The target was GrpE from Candidatus Paceibacterota, a member of the protein family that helps the chaperone DnaK exchange its nucleotide. The site was a helical surface mixing greasy side chains with charged and polar ones, and the binder was a helical miniprotein of 90 residues.

Target sequence: MKKQKPQSPVDSLQERIAELESQVEMLTERERRAQADYANVLRRTKEERSNLVKFATIDIVTDLLESFEHLSLAAEQLQDAGLTMIISRLWQTLNSHGVEEIEVLGKPFDPTTMEAVAPADEANKDAVVTKVVRRGYSLNGKVIQFAKVST

Starting binder: GSEELQELAEEFGMSKEQLAAVFALLLELILQDGPDGFEAFVDDDDDDDASPTARELLRAARAILRRSGTDAKKFLKAFLKMFKRKLRSR

Here is the predicted structure of the unmutated complex.
């Protein structure tokens, strides 16, 4: 086996310096890559947590939609403009995240989006909706609250 | 209507309308500052570091709670606990 021998002490030191410089460069690059990966994980984690907060808010409002609807009406009747504005902003935020009112007035009764007020009237289920007792809502096309209607 | 609102109304002696009003204000605050930011406001009675909007929302919520005779700090902690439960269920 042929061994490379430095011809002088300076040559040996220069080879060692070159080896150390290569190691420093390699370790520096590994550090930069690790820092970039960490920054990407932090950014992605922050985005996911923000989305989870929005979905949890929507879940809470969905569970309480009837009460929030009654509150909105009551706030207008009580002439509380500040509260009405805050409630309106919450609904605007939900709307921007895919919560929409289901349009039912004047349409044929559809049990996939609607609930009749009285079960005794079920024999007339092909009738057109004439009155909306409670508004229905969907989230990205999925019904989260059935409209309550009269035909 | 929800069973959850009715249980909270009975626990804190509030009408469903009062609870829904406070919830609307607190949900807006969480959307703005996140649940960790909200928790900081609840644990620290001094909200000088809060944005002007956050201070307005907190003041309005505390005013409703005060008019109902409700311990504001106790209620805000209960609300945060409920919200964190919703986060975990996702």
């Amino acid at each position: 086996m042929k061994k490379q021998k430095p011809q002088s002490p300076v040559d040996s030191l220069q080879e060692r310096i070159a080896e150390l410089e290569s190691q420093v460069e390699m370790l520096t690059e590994r550090e930069r890559r690790a820092q970039a990966d960490y920054a990407n994980v932090l950014r992605r984690t922050k985005e996911e947590r923000s989305n989870l907060v929005k979905f949890a808010t929507i879940d809470i409002v969905t569970d309480l939609l009837e009460s929030f609807e009654h509150l909105s009406l009551a706030a207008e009747q009580l002439q509380d403009a500040g509260l009405t504005m805050i409630i309106s902003r919450l609904w605007q935020t939900l709307n921007s995240h895919g919560v929409e009112e289901i349009e039912v007035l004047g349409k044929p009764f559809d049990p996939t989006t609607m609930e009749a007020v009285a079960p005794a009237d079920e024999a007339n289920k092909d009738a057109v909706v004439t009155k909306v007792v409670r508004r229905g809502y969907s989230l990205n096309g999925k019904v989260i609250q059935f409209a309550k209607v009269s035909t | 209507g929800s069973e959850e609102l009715q249980e909270l109304a009975e626990e804190f002696g509030m009408s469903k309308e009062q609870l829904a009003a406070v919830f609307a204000l607190l949900l807006e605050l969480i959307l703005q500052d996140g649940p960790d930011g909200f928790e900081a406001f609840v644990d620290d009675d001094d909200d000088d570091d809060a944005s002007p909007t956050a201070r307005e929302l907190l003041r309005a919520a505390r005013a409703i709670l005060r008019r109902s005779g409700t311990d504001a700090k106790k209620f805000l902690k209960a609300f945060l606990k409920m919200f964190k439960r919703k986060l975990r269920s996702r």

Every structure and change in binding described here was computed, not measured. Each candidate mutated the parent sequence, meaning the best binder up to that point, and was judged against it.

The first candidate was Leu25→Glu/Arg90→Lys. The binder's Leu25, in helix 2, had rested on target Ile86, while its terminal Arg90 lay against target Phe55 and formed a salt bridge with Asp59. The variant was predicted to be a worse binder than the parent and could not be placed reliably. Putting a charge against isoleucine may have been costly, though the lysine could also have contributed.

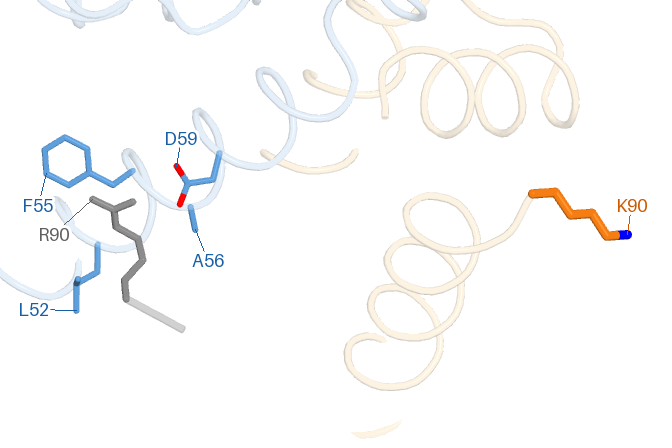
Arg90→Lys overlaid on the parent's pose, with the old side chain in gray, the new one in orange, and target Leu52, Phe55, Ala56 and Asp59 in blue. These views use one predicted model apiece and draw its polar contacts as dashes; only those that persist from model to model count as bonds in the text.

Leu5→Tyr/Leu27→Glu replaced a helix 1 leucine that touched target Leu64 and a helix 2 leucine that met target Thr57 and Ile60. Predicted affinity was compromised, and the binding mode became uncertain. A carboxylate is expensive to bury among nonpolar groups, which makes Glu27 a suspect, but the bulkier tyrosine was not tested separately.

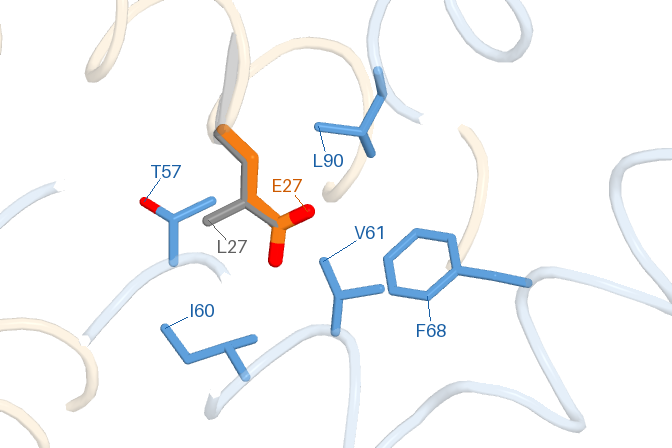
Leu27→Glu overlaid on the parent's pose, with target Thr57, Ile60, Val61, Phe68 and Leu90.

Leu31→Thr altered a helix 2 residue that lay across target Lys54 and Thr57. This likely made the binder looser, and no dependable complex emerged. Threonine is shorter, more polar and less comfortable in a helix, so it probably could not cover the same surface.

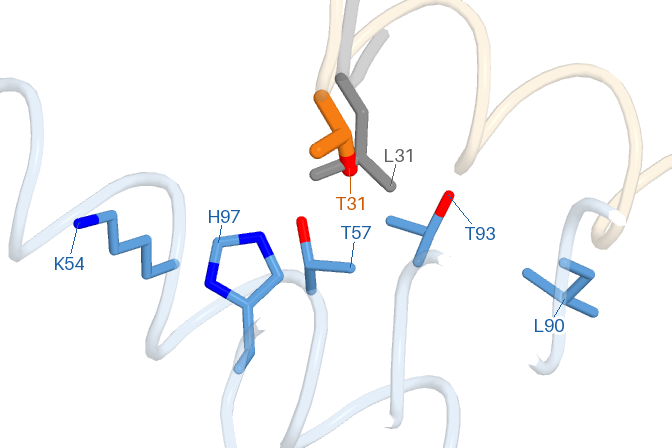
Leu31→Thr with target Lys54, Thr57, Leu90, Thr93 and His97.

Ala20→Leu enlarged a helix 2 side chain facing target Phe68 and Leu71. In the model, this left affinity much higher. Leucine kept both neighbors and reached target Ser67, while the binder's Glu28 gained a hydrogen bond to target Thr93. The larger side chain presumably filled greasy space that alanine had left open. This variant became the parent sequence.

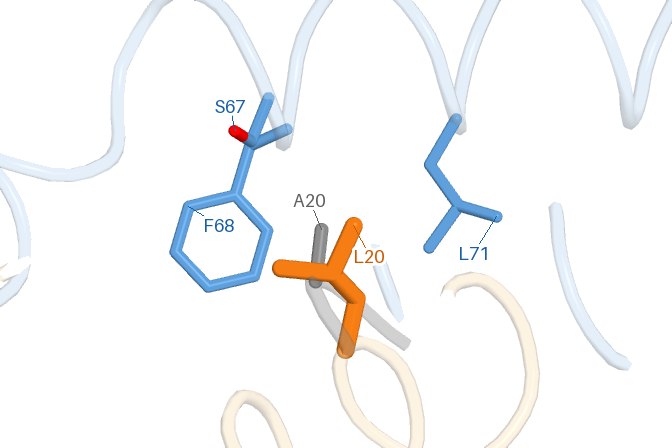
Ala20→Leu with target Ser67, Phe68 and Leu71.

Next came Leu27→Lys/Leu87→Phe. The binder's Leu27 now sat against target Thr57, Ile60 and Val61, and its Leu87, in helix 5, grazed target Leu52, Val53 and Ala56. Affinity was expected to fall steeply, with no clear docking arrangement. Either sign of charge at position 27 had now accompanied a loss, suggesting a need for hydrocarbon there, although each came with another mutation.

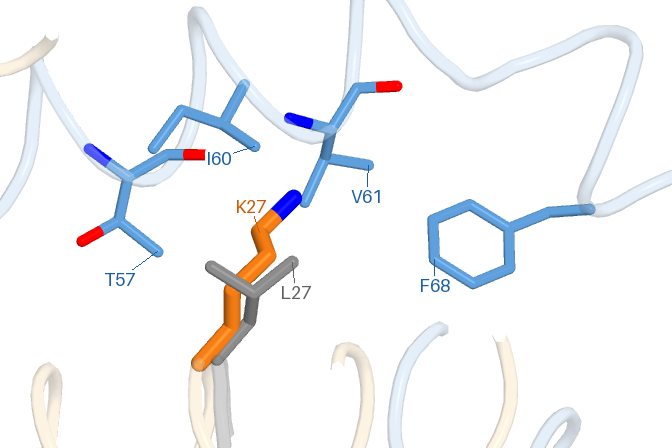
Leu27→Lys overlaid on the parent's pose, with target Thr57, Ile60, Val61 and Phe68.

Glu28→Thr/Arg90→Gln removed two charges from the binder. Glu28 had formed a salt bridge with target Arg89 and a hydrogen bond with Thr93, and the binder's Arg90 had paired with target Asp59. Computed affinity turned out far lower, and the binder had no well-defined position. Giving up both salt bridges together may have been too much, but the cost could not be assigned to either.

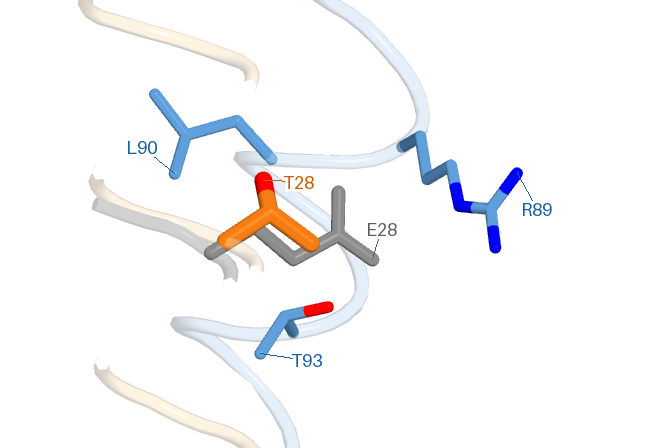
Glu28→Thr overlaid on the parent's pose, with target Arg89, Leu90 and Thr93.

Leu31→Thr/Phe83→Ser shrank the binder's Leu31, by then touching target Lys54, Thr57, Thr93 and His97, and its helix 5 Phe83, which covered target Val53, Thr57 and Ile60. The variant was modelled as a much worse binder, without a trustworthy pose. Thr31 had already been unfavorable alone, and trading an aromatic ring for serine probably stripped away more packing.

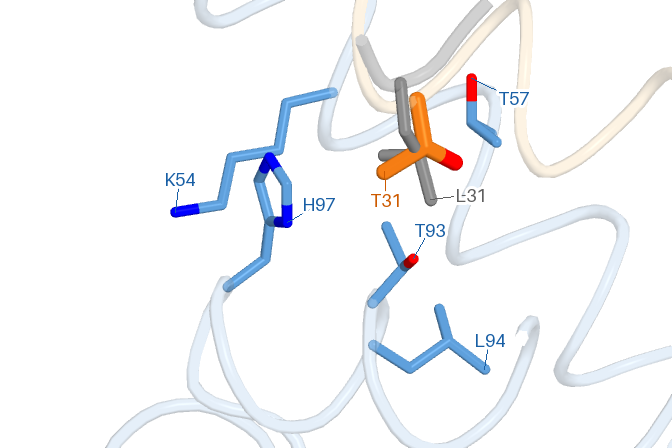
Leu31→Thr overlaid on the parent's pose, with target Lys54, Thr57, Thr93, Leu94 and His97.

In Leu25→Ala/Thr53→Glu, the binder's Leu25 had rested on target Ile86, and its Thr53, in helix 4, had only brushed target Arg89. Predicted affinity improved. Ala25 still touched Ile86, and Glu53 lay against Arg89 with a backbone hydrogen bond. Elsewhere, binder Leu27 reached target Phe68 as binder Leu20 lost it, and binder Leu57 gained packing on target Met85 and Ile86. A smaller residue may have let the helices reseat, and an acid suits an arginine neighbor, but neither effect was isolated. Both mutations were carried forward.

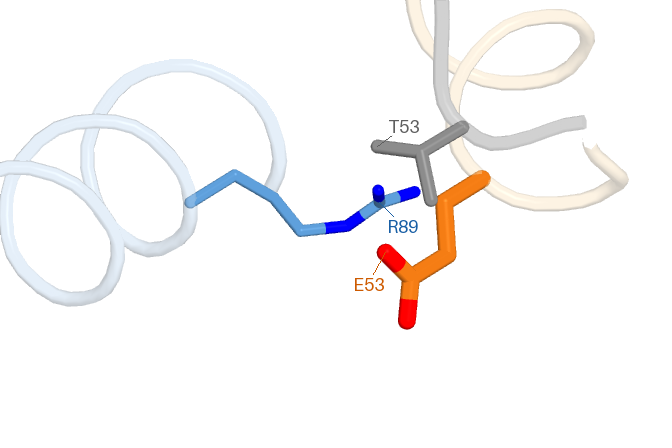
Thr53→Glu beside target Arg89, with the old binder overlaid on the new pose.

Ala60→Gln lengthened a helix 4 residue that sat on target Ile86. The result was likely a looser binder. Glutamine added contacts with target Gly82 and Met85, and binder Leu20 regained target Phe68. However, target Arg89 lost its hydrogen bond with binder Glu53 and its salt bridge with binder Glu56, and binder Pro35 left target Val53. The extra bulk apparently shifted the interface, costing more than it gained.

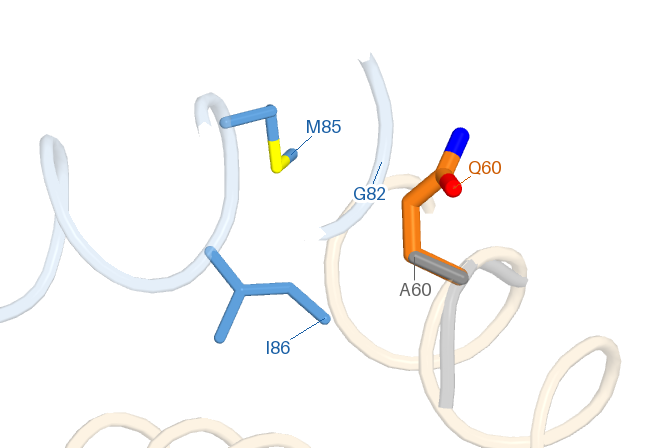
Ala60→Gln with target Gly82, Met85 and Ile86.

Leu27→Ile/Glu28→Thr changed neighbors in helix 2. Leu27 had contacted target Thr57, Val61 and Phe68, while Glu28 had lain against target Arg89, Leu90 and Thr93, hydrogen bonding to the threonine. The pair seemed to leave predicted affinity higher. Ile27 kept leucine's partners and added target Leu90, and Thr28 stayed against Arg89 and Thr93 without the hydrogen bond. Binder Leu20 also recovered target Phe68, and binder Lys86 met target Asp59.

Isoleucine's branching may have fitted the greasy patch better, though the credit belongs to the pair. Thr28 was evidently tolerable here, which cast some suspicion on Arg90→Gln in the earlier loss, albeit in a different parent. Both mutations joined the parent sequence.

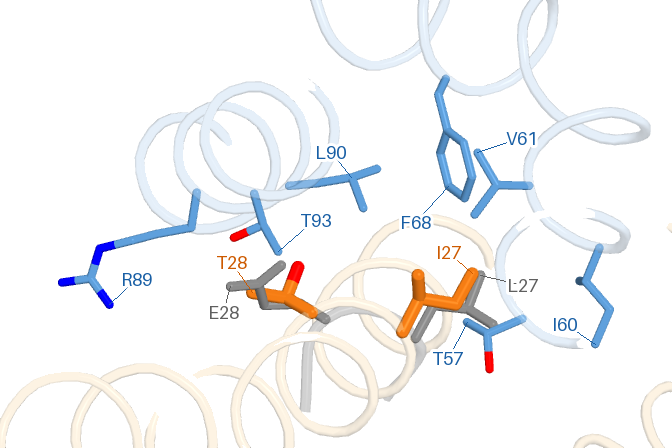
Leu27→Ile/Glu28→Thr with target Thr57, Ile60, Val61, Phe68, Arg89, Leu90 and Thr93.

Leu31→Glu/Ile64→Phe involved one deeply engaged binder residue and one peripheral one. Leu31 had nestled among target Lys54, Thr57, Ile58, Thr93 and His97, with a backbone hydrogen bond to the histidine, while Ile64, in helix 4, skimmed target Leu83 and Ile86. Affinity was expected to drop sharply, and no convincing complex was found. Like threonine, glutamate probably could not replace leucine's nonpolar packing, though phenylalanine may also have crowded its surroundings.

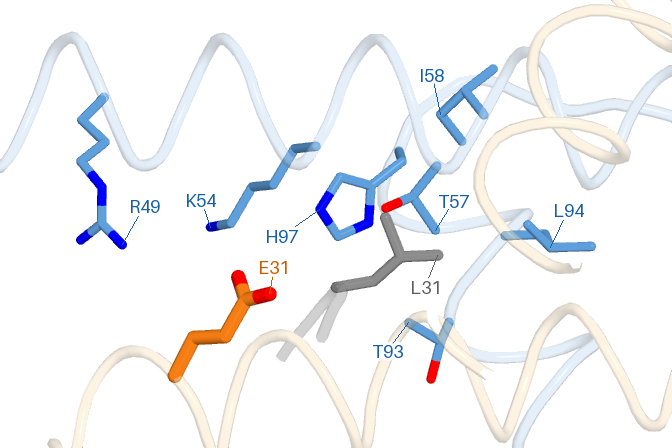
Leu31→Glu overlaid on the parent's pose, with target Arg49, Lys54, Thr57, Ile58, Thr93, Leu94 and His97.

Gln32→Asp swapped a helix 2 residue that hydrogen bonded to target Thr93. Computed affinity turned out essentially unchanged. Aspartate kept the bond, packed against Thr93 and added a salt bridge to target Arg89. The cost of pulling water away from the charges may have offset the new pairing. The parent kept glutamine.

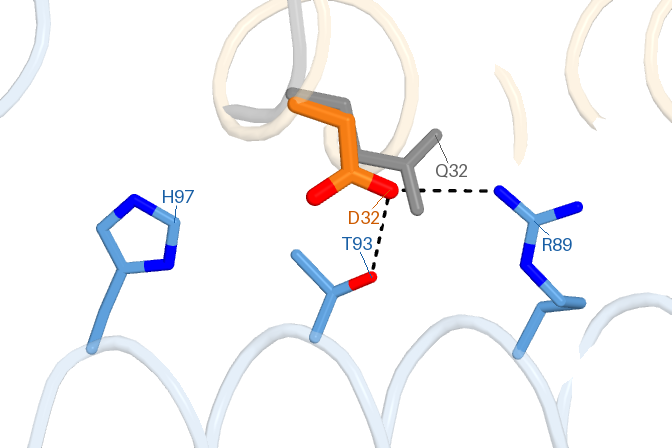
Gln32→Asp with target Arg89, Thr93 and His97.

Phe23→Ile replaced a helix 2 ring that by this stage made only glancing contact with target Leu64. The variant was predicted to be about as good a binder as the parent. Isoleucine lightly touched target Leu64 and Phe68, and binder Phe83 picked up target Val53. Either hydrophobic residue seemed adequate for so marginal a contact, and the mutation was not kept.

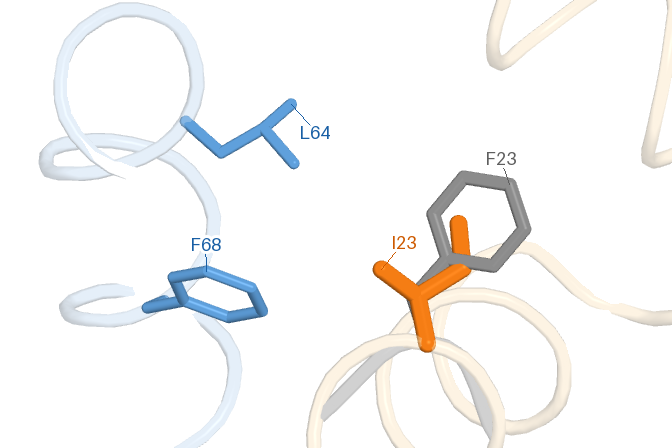
Phe23→Ile with target Leu64 and Phe68.

Gly34→Tyr put a side chain in the loop after helix 2, where glycine had just grazed target Ser50. Predicted affinity was severely compromised, and the binder's placement became unclear. That faint contact does not explain the loss. The turn may have needed glycine's backbone freedom, or lacked room for a ring.

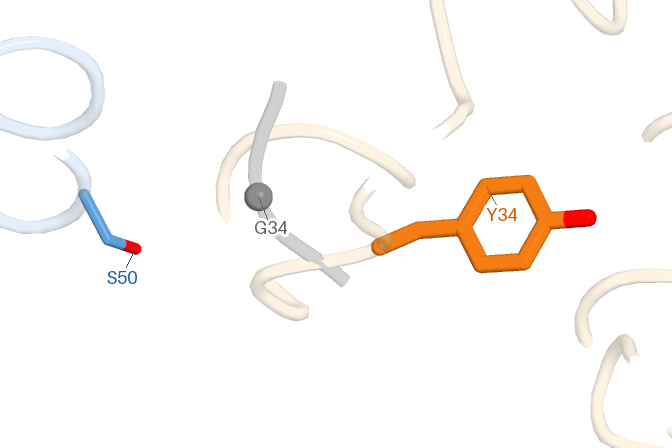
Gly34→Tyr overlaid on the parent's pose, with target Ser50.

Ala25→His/Leu57→Ala changed the binder's Ala25, lightly touching target Ile86, and its helix 4 Leu57, which pressed on target Met85, Ile86 and Arg89. The pair likely made a far looser binder, with no reliable bound arrangement. Trimming leucine may have left a gap over the greasy patch, and histidine may have been too polar beside isoleucine, but their shares are unknown.

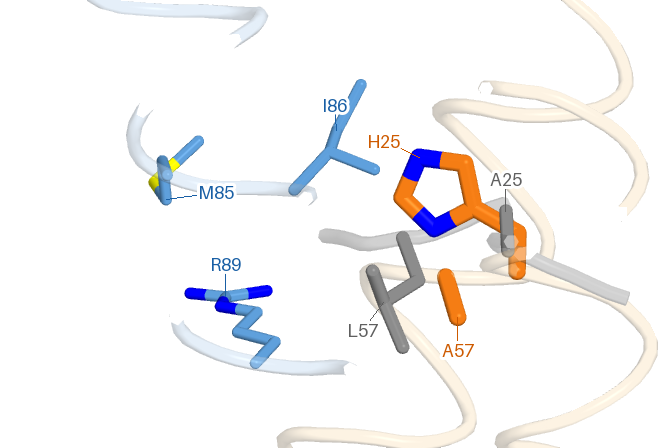
Ala25→His/Leu57→Ala with target Met85, Ile86 and Arg89.

Glu17→Ile altered a helix 2 residue lying against target Leu71. It appeared to leave predicted affinity about where it was. Isoleucine kept that contact and added target Ala74, but extra packing at what was probably an exposed rim bought little. The parent stayed as it was.

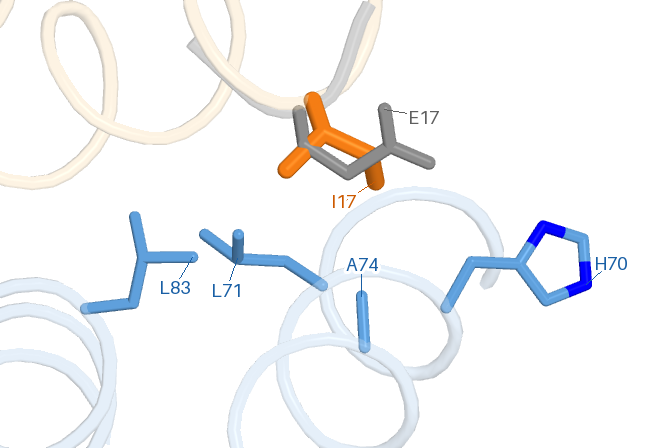
Glu17→Ile with target His70, Leu71, Ala74 and Leu83.

The best design overall carried Ala20→Leu/Leu25→Ala/Leu27→Ile/Glu28→Thr/Thr53→Glu. It was predicted to bind far better than the starting design, with a confidently modelled interface.

Final binder: GSEELQELAEEFGMSKEQLLAVFAALITLILQDGPDGFEAFVDDDDDDDASPEARELLRAARAILRRSGTDAKKFLKAFLKMFKRKLRSR

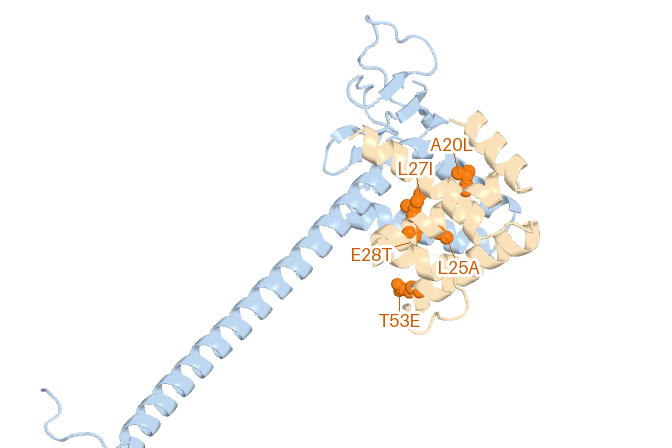
The final complex, with the target in pale blue, the binder in pale orange and side chains that differ from the start as orange spheres.

For this target, the predictions favor a hydrophobic face on binder helix 2. The clearest evidence supports leucine at position 20, beside target Ser67 and Phe68, and leucine at 31, among target Lys54, Thr57, Ile58, Thr93 and His97. Paired mutations also point to an aliphatic residue at 27, against target Val61, Phe68 and Leu90. More tentatively, they support keeping binder Leu57 over target Met85 and Ile86, and binder Phe83 over target Thr57 and Ile60.

Around that core, the favored design set binder Glu53 and Glu56 near target Arg89, and binder Lys86 and Arg90 opposite target Asp63 and Asp59. It had alanine at 25 and 60, close to target Ile86, and glycine at 34. The predictions argue against charge at binder position 27, polar residues at 25 or 31, and added bulk at 34 or 60. They also caution against chasing contacts for their own sake, since the additions at binder positions 17, 23 and 32 left expected affinity about the same.